The binder in this tutorial covers a surface of the clostridial ribosomal silencing factor RsfS where β-strands, loops and a helical stretch meet. The surface mixes aliphatic and aromatic side chains with charged ones. The binder is a nanobody of 121 residues, numbered sequentially along the chain, like the target, with no antibody numbering scheme.

Target sequence: MQEKELALQATQILYDHRAQDILGLRVAHLTVVTDYLVIASGTNALHVRALQEYLEEELEKKGVVRRRVEGEASGRWVVLDYGSVIVHLFHPEERAYYRLERLWDDGQNRLELPFNEDELVRERV

Starting nanobody: QVQLQESGGGLVQAGGSLRLSCAASRSISSFDKMNWYRQPPGMQRELVATIANLGSIDYADSVKGRFTISRDRARNTVYLQMNSLKPEDTGVYYCNAQKMDLLRPGADNYWGQGTQVTVSS

Here is the predicted structure of the unmutated complex.
């Protein structure tokens, strides 16, 4: 599975399981660590852990097995390492505090997602 | 191993200006963002301004339009220009550097010792 396709499938799986604020970023030009970041939020710690499990299960059905996971015990910030794609799952409080996307979004590197973004839920002014 | 040294604090009358500096012991480009925090007397430390390595800048609402964060990568220094100072801006100002690892949650935080800013009415 190609790197971009893996990132897009991860975003789709997260969307199908009701993750919030889903973002894909192309980062190969910014770091040597990975090619894509996928960032999403659960609604609470239990949902974050469930998203991790759904993502692992659905990707494994497609023959994709994660290399490692960090942070899974708390359900507040979980990082899944798929090599060319790193998935970050946040509790809403940690998402707002760290604002990881502001560190890696250069204004031109967002992936177009295969579904409508869930834009009306958290960022209403 | 990482050292941050603030300078430029002092006593100033309301309406005056100060420029704070934060010199880093290694390249400021090696961090994901640099922040200024302040701790007013008897209160909790609060974020004042942030500058990300890619260039995005954010300010607390209470200082927007009056304070400007900037950096000089060649000198490994971050600045906070503080104009139109008010007595409410009194406090200890801290420089903070933050580094995140893409492969694990959390961030490393590095703090300076702080510099006192006192704004008299």
């Amino acid at each position: 599975m190609q790197e971009k396709e893996l990132a897009l499938q991860a975003t789709q799986i997260l969307y199908d399981h009701r993750a919030q604020d889903i973002l894909g970023l192309r980062v190969a030009h910014l770091t040597v660590v990975t090619d894509y970041l996928v960032i999403a939020s659960g609604t609470n710690a239990l949902h974050v852990r469930a998203l991790q499990e759904y993502l692992e299960e659905e990707l494994e059905k497609k023959g994709v097995v994660r290399r490692r996971v960090e942070g899974e015990a708390s359900g507040r910030w979980v990082v899944l390492d798929y090599g060319s794609v790193i998935v970050h799952l946040f509790h809403p409080e940690e998402r707002a505090y760290y604002r990881l996307e502001r560190l890696w979004d250069d204004g031109q590197n967002r992936l177009e997602l295969p579904f409508n973004e869930d834009e009306l839920v958290r960022e209403r002014v | 191993q990482v050292q941050l040294q603030e300078s430029g604090g002092g006593l100033v009358q309301a309406g005056g200006s100060l420029r704070l500096s934060c010199a880093a012991s290694r390249s400021i480009s090696s961090f994901d963002k640099m922040n200024w925090y302040r701790q007013p007397p008897g209160m909790q430390r609060e974020l004042v301004a942030t500058i990300a390595n890619l260039g995005s800048i954010d300010y607390a609402d209470s200082v927007k339009g009056r304070f400007t964060i900037s950096r000089d990568r060649a000198r490994n220094t971050v600045y906070l220009q503080m104009n139109s100072l008010k007595p409410e801006d009194t406090g200890v100002y801290y420089c903070n550097a933050q580094k995140m690892d893409l492969l694990r949650p959390g961030a490393d935080n590095y703090w300076g010792q702080g510099t006192q800013v006192t704004v008299s009415s």

All structures here are predictions, and every verdict on binding comes from scoring those modelled interfaces, with nothing measured. Each variant is built on the best design so far, the incumbent, and compared with it. Mutations always refer to the nanobody.

At the start, the nanobody's CDR3 lies across the strands and neighbouring loops. Its CDR1 meets the target's helical Leu103, while in CDR2, Asp58 forms salt bridges with the target's Arg99 and Arg102.

What happens with R104S+P105A, two neighbouring mutations in CDR3? The predicted effect is negative, and the starting design remains the incumbent. The binder's Arg104 rests against the target's Glu70, which serine only brushes. Pro105 covers the target's Glu70, Gly71, Trp77 and Val79, whereas alanine keeps just Trp77. The binder's Leu103 gains contact with the target's Asp81, but the smaller side chains probably leave this patch poorly covered. Their separate effects are unknown.

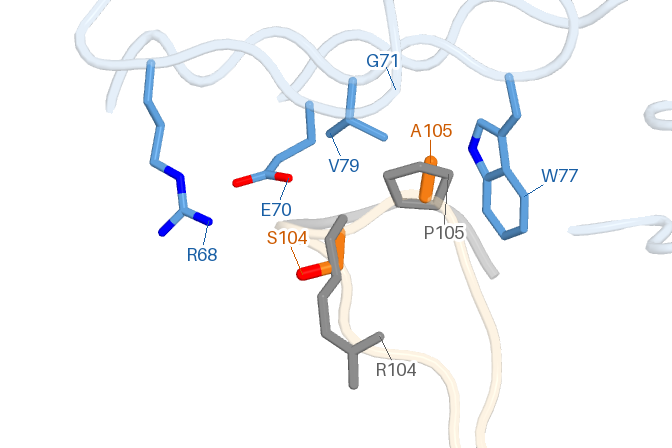
R104S+P105A is shown near the target's Arg68, Glu70, Gly71, Trp77 and Val79, with old side chains gray, new ones orange and target residues blue. In every panel, a dashed line is a polar contact in that particular model; the text goes by what most predictions agree on, which may be fewer bonds.

How does L54E+G106T, spanning CDR2 and CDR3, compare? Predicted affinity decreases sharply, and the variant is dropped. In the incumbent, Leu54 sits against the target's Leu30 and Trp104, and Gly106 grazes the target's Trp77 and Tyr98. The variant cannot be placed reliably, so its contacts are unknown. A charge beside nonpolar residues could be costly, as could a branched side chain where glycine lets the loop bend.

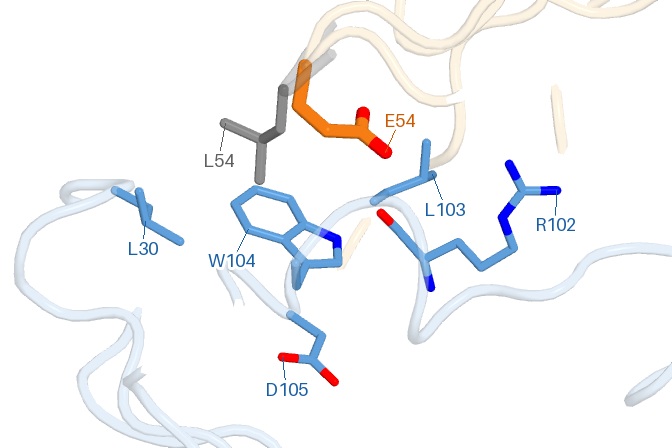
L54E is shown with the target's Leu30, Arg102, Leu103 and Trp104.

Does L102I, an exchange of isomers in CDR3, make a difference? Predicted affinity is essentially unchanged, so the incumbent stays. Either side chain nestles against the target's Val33, Leu37 and Trp104, and the backbone hydrogen bond to the target's His88 persists. The binder's Pro105 loses touch with the target's Gly71 at no evident cost. This hydrophobic site seems to accept both shapes.

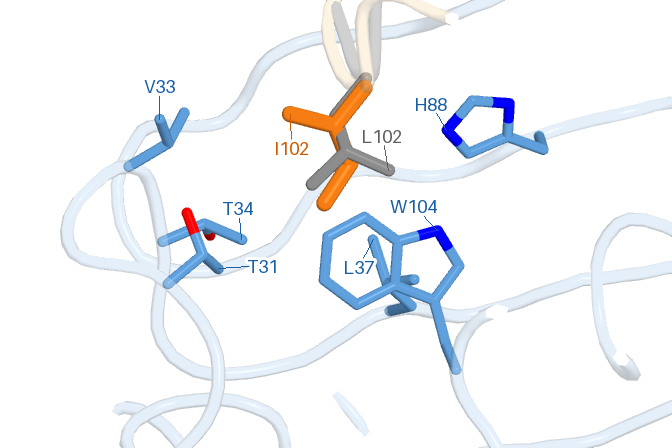
L102I is shown among the target's Val33, Leu37, His88 and Trp104.

What of K33M+S56E+P105L, with a mutation in each CDR? It is far inferior by the score and is discarded. Beforehand, Lys33 leans on the target's Leu103, Ser56 skims the target's Arg102, and Pro105 covers the patch around the target's Trp77. Afterwards the model offers no trustworthy arrangement of the complex. Losing a polar side chain at 33 or the rigid ring at 105 might matter, but neither can be separated from the new charge at 56.

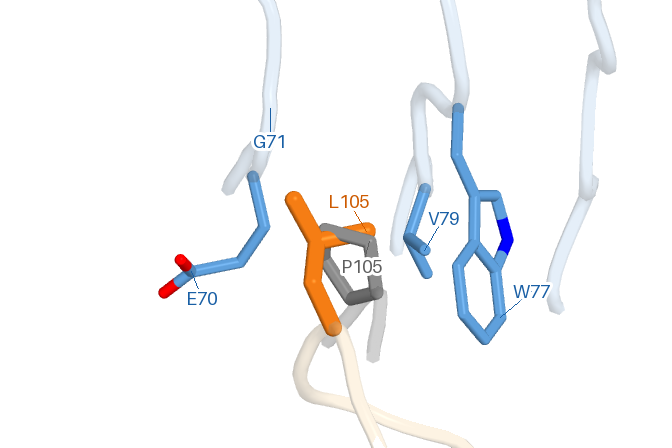
P105L is shown beside the target's Glu70, Gly71, Trp77 and Val79.

Where does S56A+M100F, in CDR2 and CDR3, lead? It is expected to enhance affinity and becomes the incumbent. Ala56, like serine, hardly reaches the target's Arg102. Phe100 keeps methionine's contacts with the target's Tyr98 and Leu103 and adds the target's Trp77 and Leu100. A broad, nonpolar ring plausibly fills this aromatic and aliphatic hollow better, although the mutations are not tested apart.

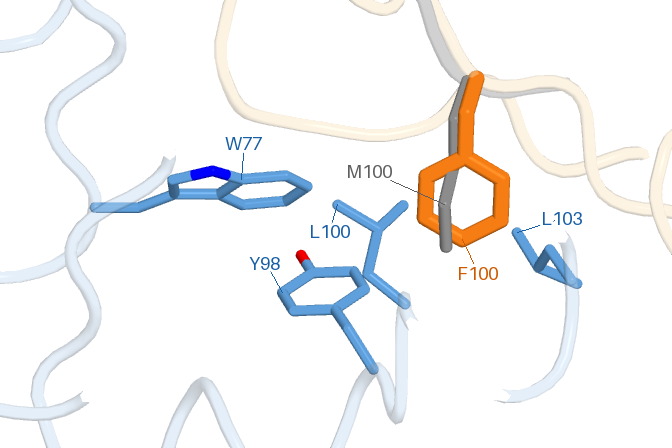
M100F is shown with the target's Trp77, Tyr98, Leu100 and Leu103.

What follows from A56I+F100Y+G106S in the same two loops? This variant is predicted to diminish binding and is not kept. Ile56 now presses against the target's Arg102, and Tyr100 has the same neighbours as phenylalanine. Ser106 still grazes the target's Trp77 but no longer its Tyr98. Nearby, the binder's Arg104 and Pro105 lose contact with the target's Glu70 and Gly71, respectively. The tyrosine hydroxyl or the loss of glycine may disturb the loop, though the cause is unresolved.

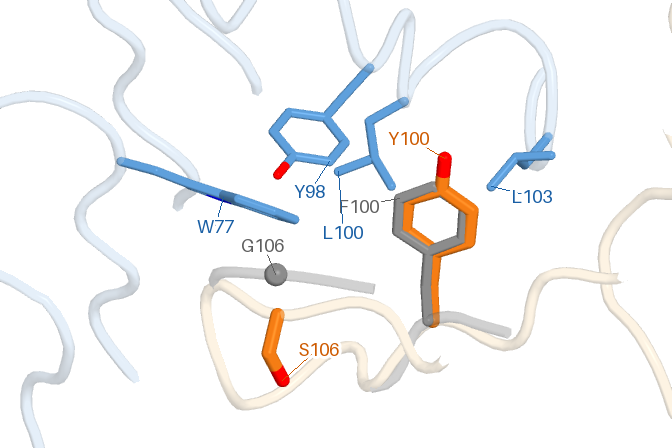
F100Y+G106S is shown near the target's Trp77, Tyr98, Leu100 and Leu103.

How does the design respond to L54M+P105S, again in CDR2 and CDR3? Predicted affinity decreases, leaving the incumbent in place. Met54 retains the target's Leu30 but loses Trp104. Ser105 holds on to the target's Trp77 while giving up Glu70, Gly71 and Val79, just as alanine does. The repetition suggests that proline both shapes the loop and covers this patch, although it is never replaced alone.

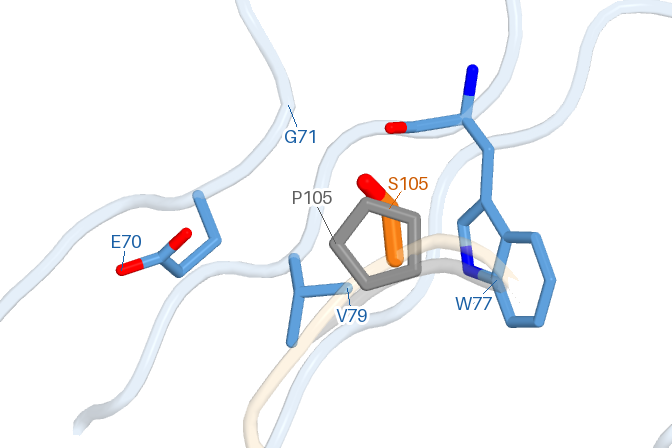
P105S is shown with the target's Glu70, Gly71, Trp77 and Val79.

Does K33R, which exchanges basic residues in CDR1, matter? The predicted effect is positive, and Arg33 is carried forward. In the incumbent's model, Lys33 donates a hydrogen bond to the backbone of the target's Tyr98 and lies against the target's Leu103. Arginine does both too, so the contacts do not explain the gain. Its guanidinium group may offer better hydrogen-bonding geometry.

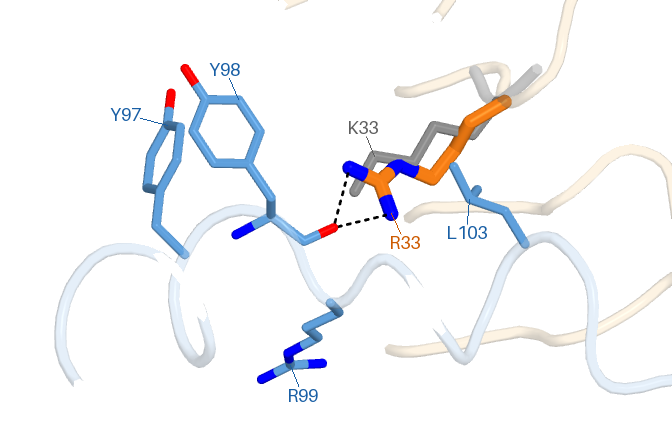
K33R is shown beside the target's Tyr97, Tyr98, Arg99 and Leu103.

And R33L, at the same position? It is expected to reduce affinity greatly, so arginine stays. Leucine preserves the contact with the target's Leu103, but its side chain cannot make the hydrogen bond to the target's Tyr98 backbone. Since this mutation stands alone, a reasonable inference is that position 33 prefers a polar group, despite its hydrophobic neighbour.

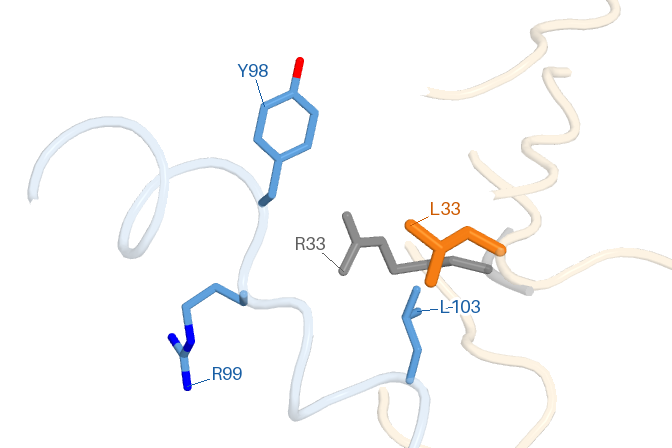
R33L is shown beside the target's Tyr98, Arg99 and Leu103.

What comes of R33S+I57S+L102I, which involves all three CDRs? It is superior by the score, and all three mutations enter the incumbent. Ser33 gives up the hydrogen bond to the target's Tyr98 and only brushes its Leu103. Ser57 lacks the backbone hydrogen bond that Ile57 makes with the target's Arg102, while Ile102 keeps leucine's contacts. The binder's Leu54 also loses the target's Trp104, and Pro105 loses the target's Gly71.

The gains lie in the nanobody's framework, where Tyr37 and Leu47 now meet the target's Tyr97, and Tyr37 hydrogen-bonds to its backbone. The smaller side chains may let the nanobody settle differently against the helix, but no single mutation can be credited.

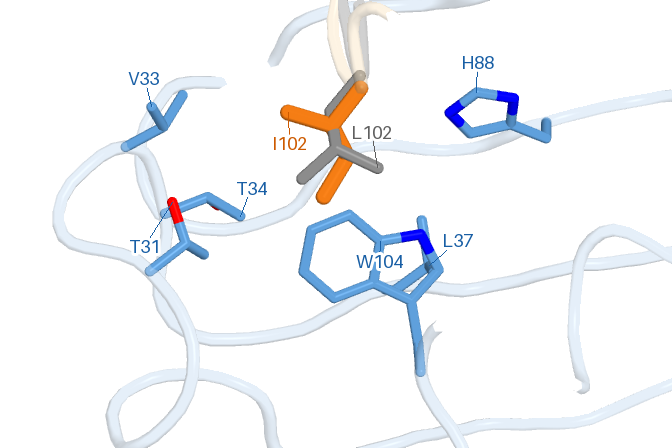
L102I is shown with the target's Thr31, Val33, Thr34, Leu37, His88 and Trp104.

How does F31L+F100Y+I102L, in CDR1 and CDR3, fare? The predicted effect is strongly negative, and the variant is set aside. Position 31 makes no lasting contact with either side chain, Tyr100 keeps phenylalanine's neighbours, and Leu102 loses the target's Val33. The binder's Tyr37 parts from the target's Tyr97, and its Asp32 from the target's Leu103. Added contacts, from Leu54 to the target's Trp104 and Asp106 and from Pro105 to its Gly71, apparently do not compensate. Both variants with Tyr100 have lost ground, which casts suspicion on the hydroxyl without proving it responsible.

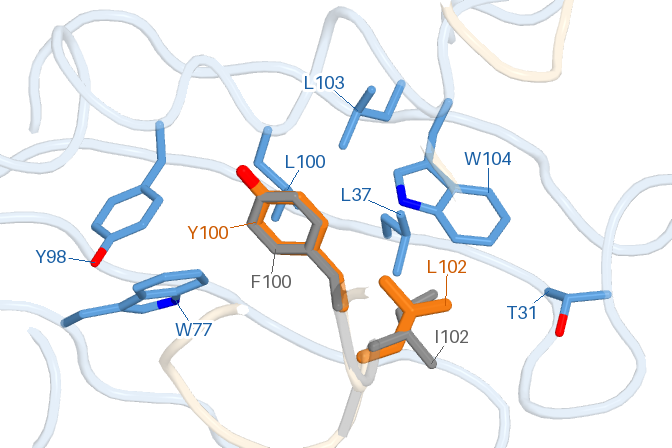
F100Y+I102L is shown with the target's Leu37, Trp77, Tyr98, Leu100, Leu103 and Trp104.

What does F100S+N109D do within CDR3? Predicted affinity decreases steeply, so the incumbent holds. Ser100 loses the target's Trp77 and Tyr98 and scarcely reaches its Leu100 and Leu103. Asp109 lacks asparagine's faint contact with the target's Tyr98. The framework's Tyr37 and Leu47 both leave the target's Tyr97, though Leu54 regains the target's Trp104. Emptying the hydrophobic hollow is the likeliest cause, but the added charge may contribute.

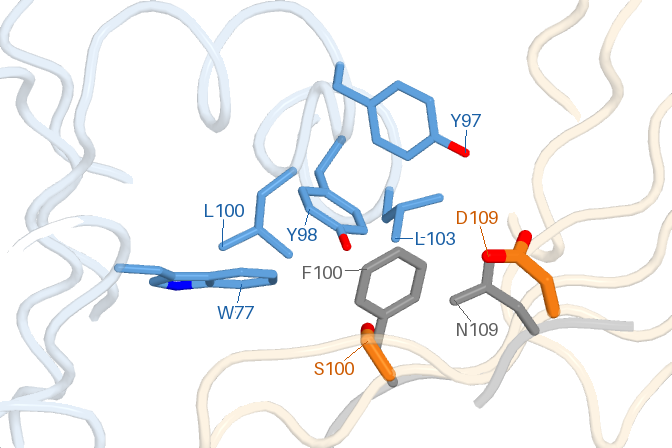
F100S+N109D is shown near the target's Trp77, Tyr97, Tyr98, Leu100 and Leu103.

What is the effect of R104V in CDR3? The variant is about level by the score and is not adopted. In the incumbent, Arg104 forms a salt bridge with the target's Glu70 but also sits near the target's positively charged Arg68. Valine simply rests against Glu70, and the binder's Ala107 loses contact with the target's Tyr98. Removing an attraction and a repulsion together may leave the balance intact.

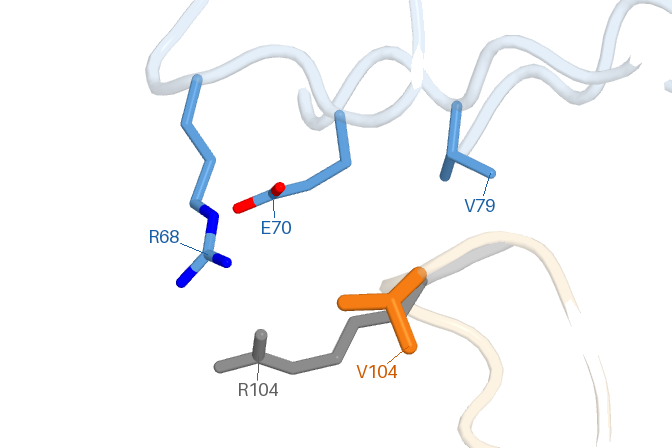
R104V is shown with the target's Arg68, Glu70 and Val79.

What happens when S33A removes a hydroxyl from CDR1? It is predicted to diminish binding greatly, and serine is retained. Both residues only skim the target's Leu103, so direct contacts do not account for the drop. Elsewhere, the binder's Leu47 and Gln98 lose the target's Tyr97 and Tyr98, respectively, and its Lys64 moves away from the like-charged target Arg99. The hydroxyl may support the binder's local structure, consistent with a preference for polarity here.

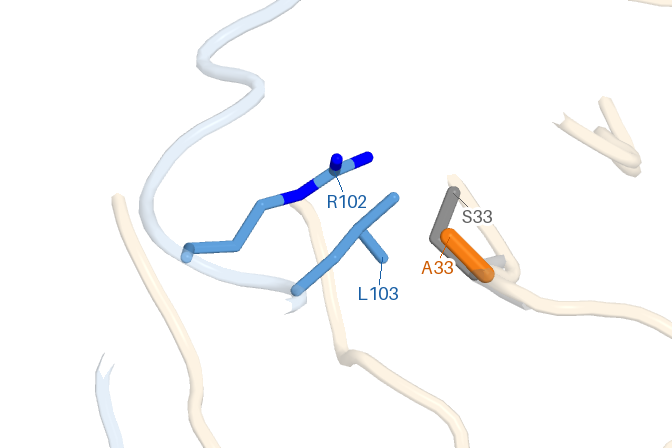
S33A is shown near the target's Arg102 and Leu103.

Does Y59W, a larger ring in CDR2, change the picture? The predicted effect is neutral, and the incumbent stands. Tyr59 has only a glancing contact with the target's Arg99, whereas Trp59 makes a backbone hydrogen bond to it, and the binder's Lys64 no longer crowds that arginine. Meanwhile, the binder's Leu47 and Ala107 lose the target's Tyr97 and Tyr98, respectively. These gains and losses may cancel.

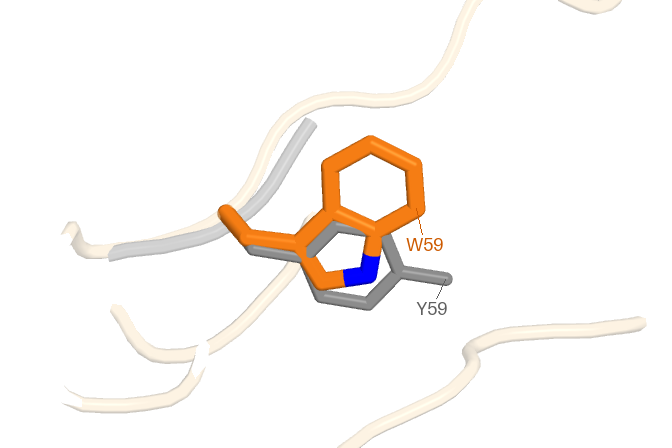
Y59W is shown with no target residue close enough to be drawn.

The best design overall carries K33S+S56A+I57S+M100F+L102I relative to the start. It is far superior by the score, and its interface is predicted with confidence.

Final nanobody: QVQLQESGGGLVQAGGSLRLSCAASRSISSFDSMNWYRQPPGMQRELVATIANLGASDYADSVKGRFTISRDRARNTVYLQMNSLKPEDTGVYYCNAQKFDILRPGADNYWGQGTQVTVSS

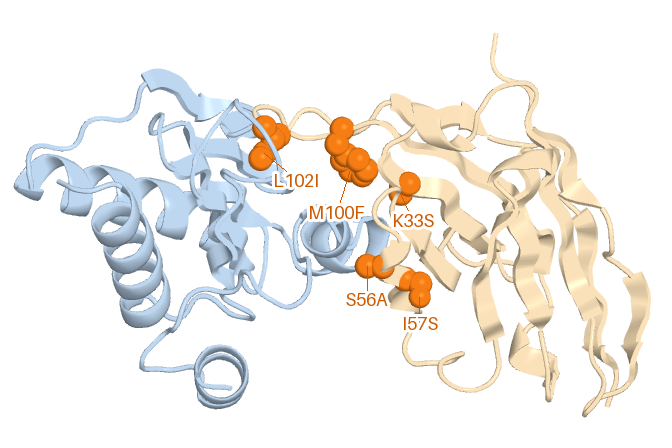
The whole final complex is shown with the target pale blue, the binder pale orange and the side chains that differ from the start as orange spheres.

For this target, the predictions favor a largely hydrophobic CDR3. Phenylalanine at binder position 100 fills the hollow formed by the target's Trp77, Tyr98, Leu100 and Leu103. Isoleucine or leucine at 102 meets the target's Leu37 and Trp104, with a backbone hydrogen bond to His88. The binder's Leu103 covers the target's Val33 and Ile86, and Pro105 covers its Glu70, Trp77 and Val79. Position 104 accepts arginine or valine, and 59 accepts tyrosine or tryptophan.

Around that core, the best model keeps the binder's Leu54 against the target's Leu30, Asp58 paired with the target's Arg99 and Arg102, and the framework's Tyr37 and Leu47 against the target's Tyr97. Binder position 33 does best with a polar side chain, arginine or serine depending on the surrounding sequence, and the clearest predicted penalties come from leucine or alanine there. On the weaker evidence of combined mutations, the predictions also argue against serine or tyrosine at 100 and against replacing Leu54, Pro105 or Gly106.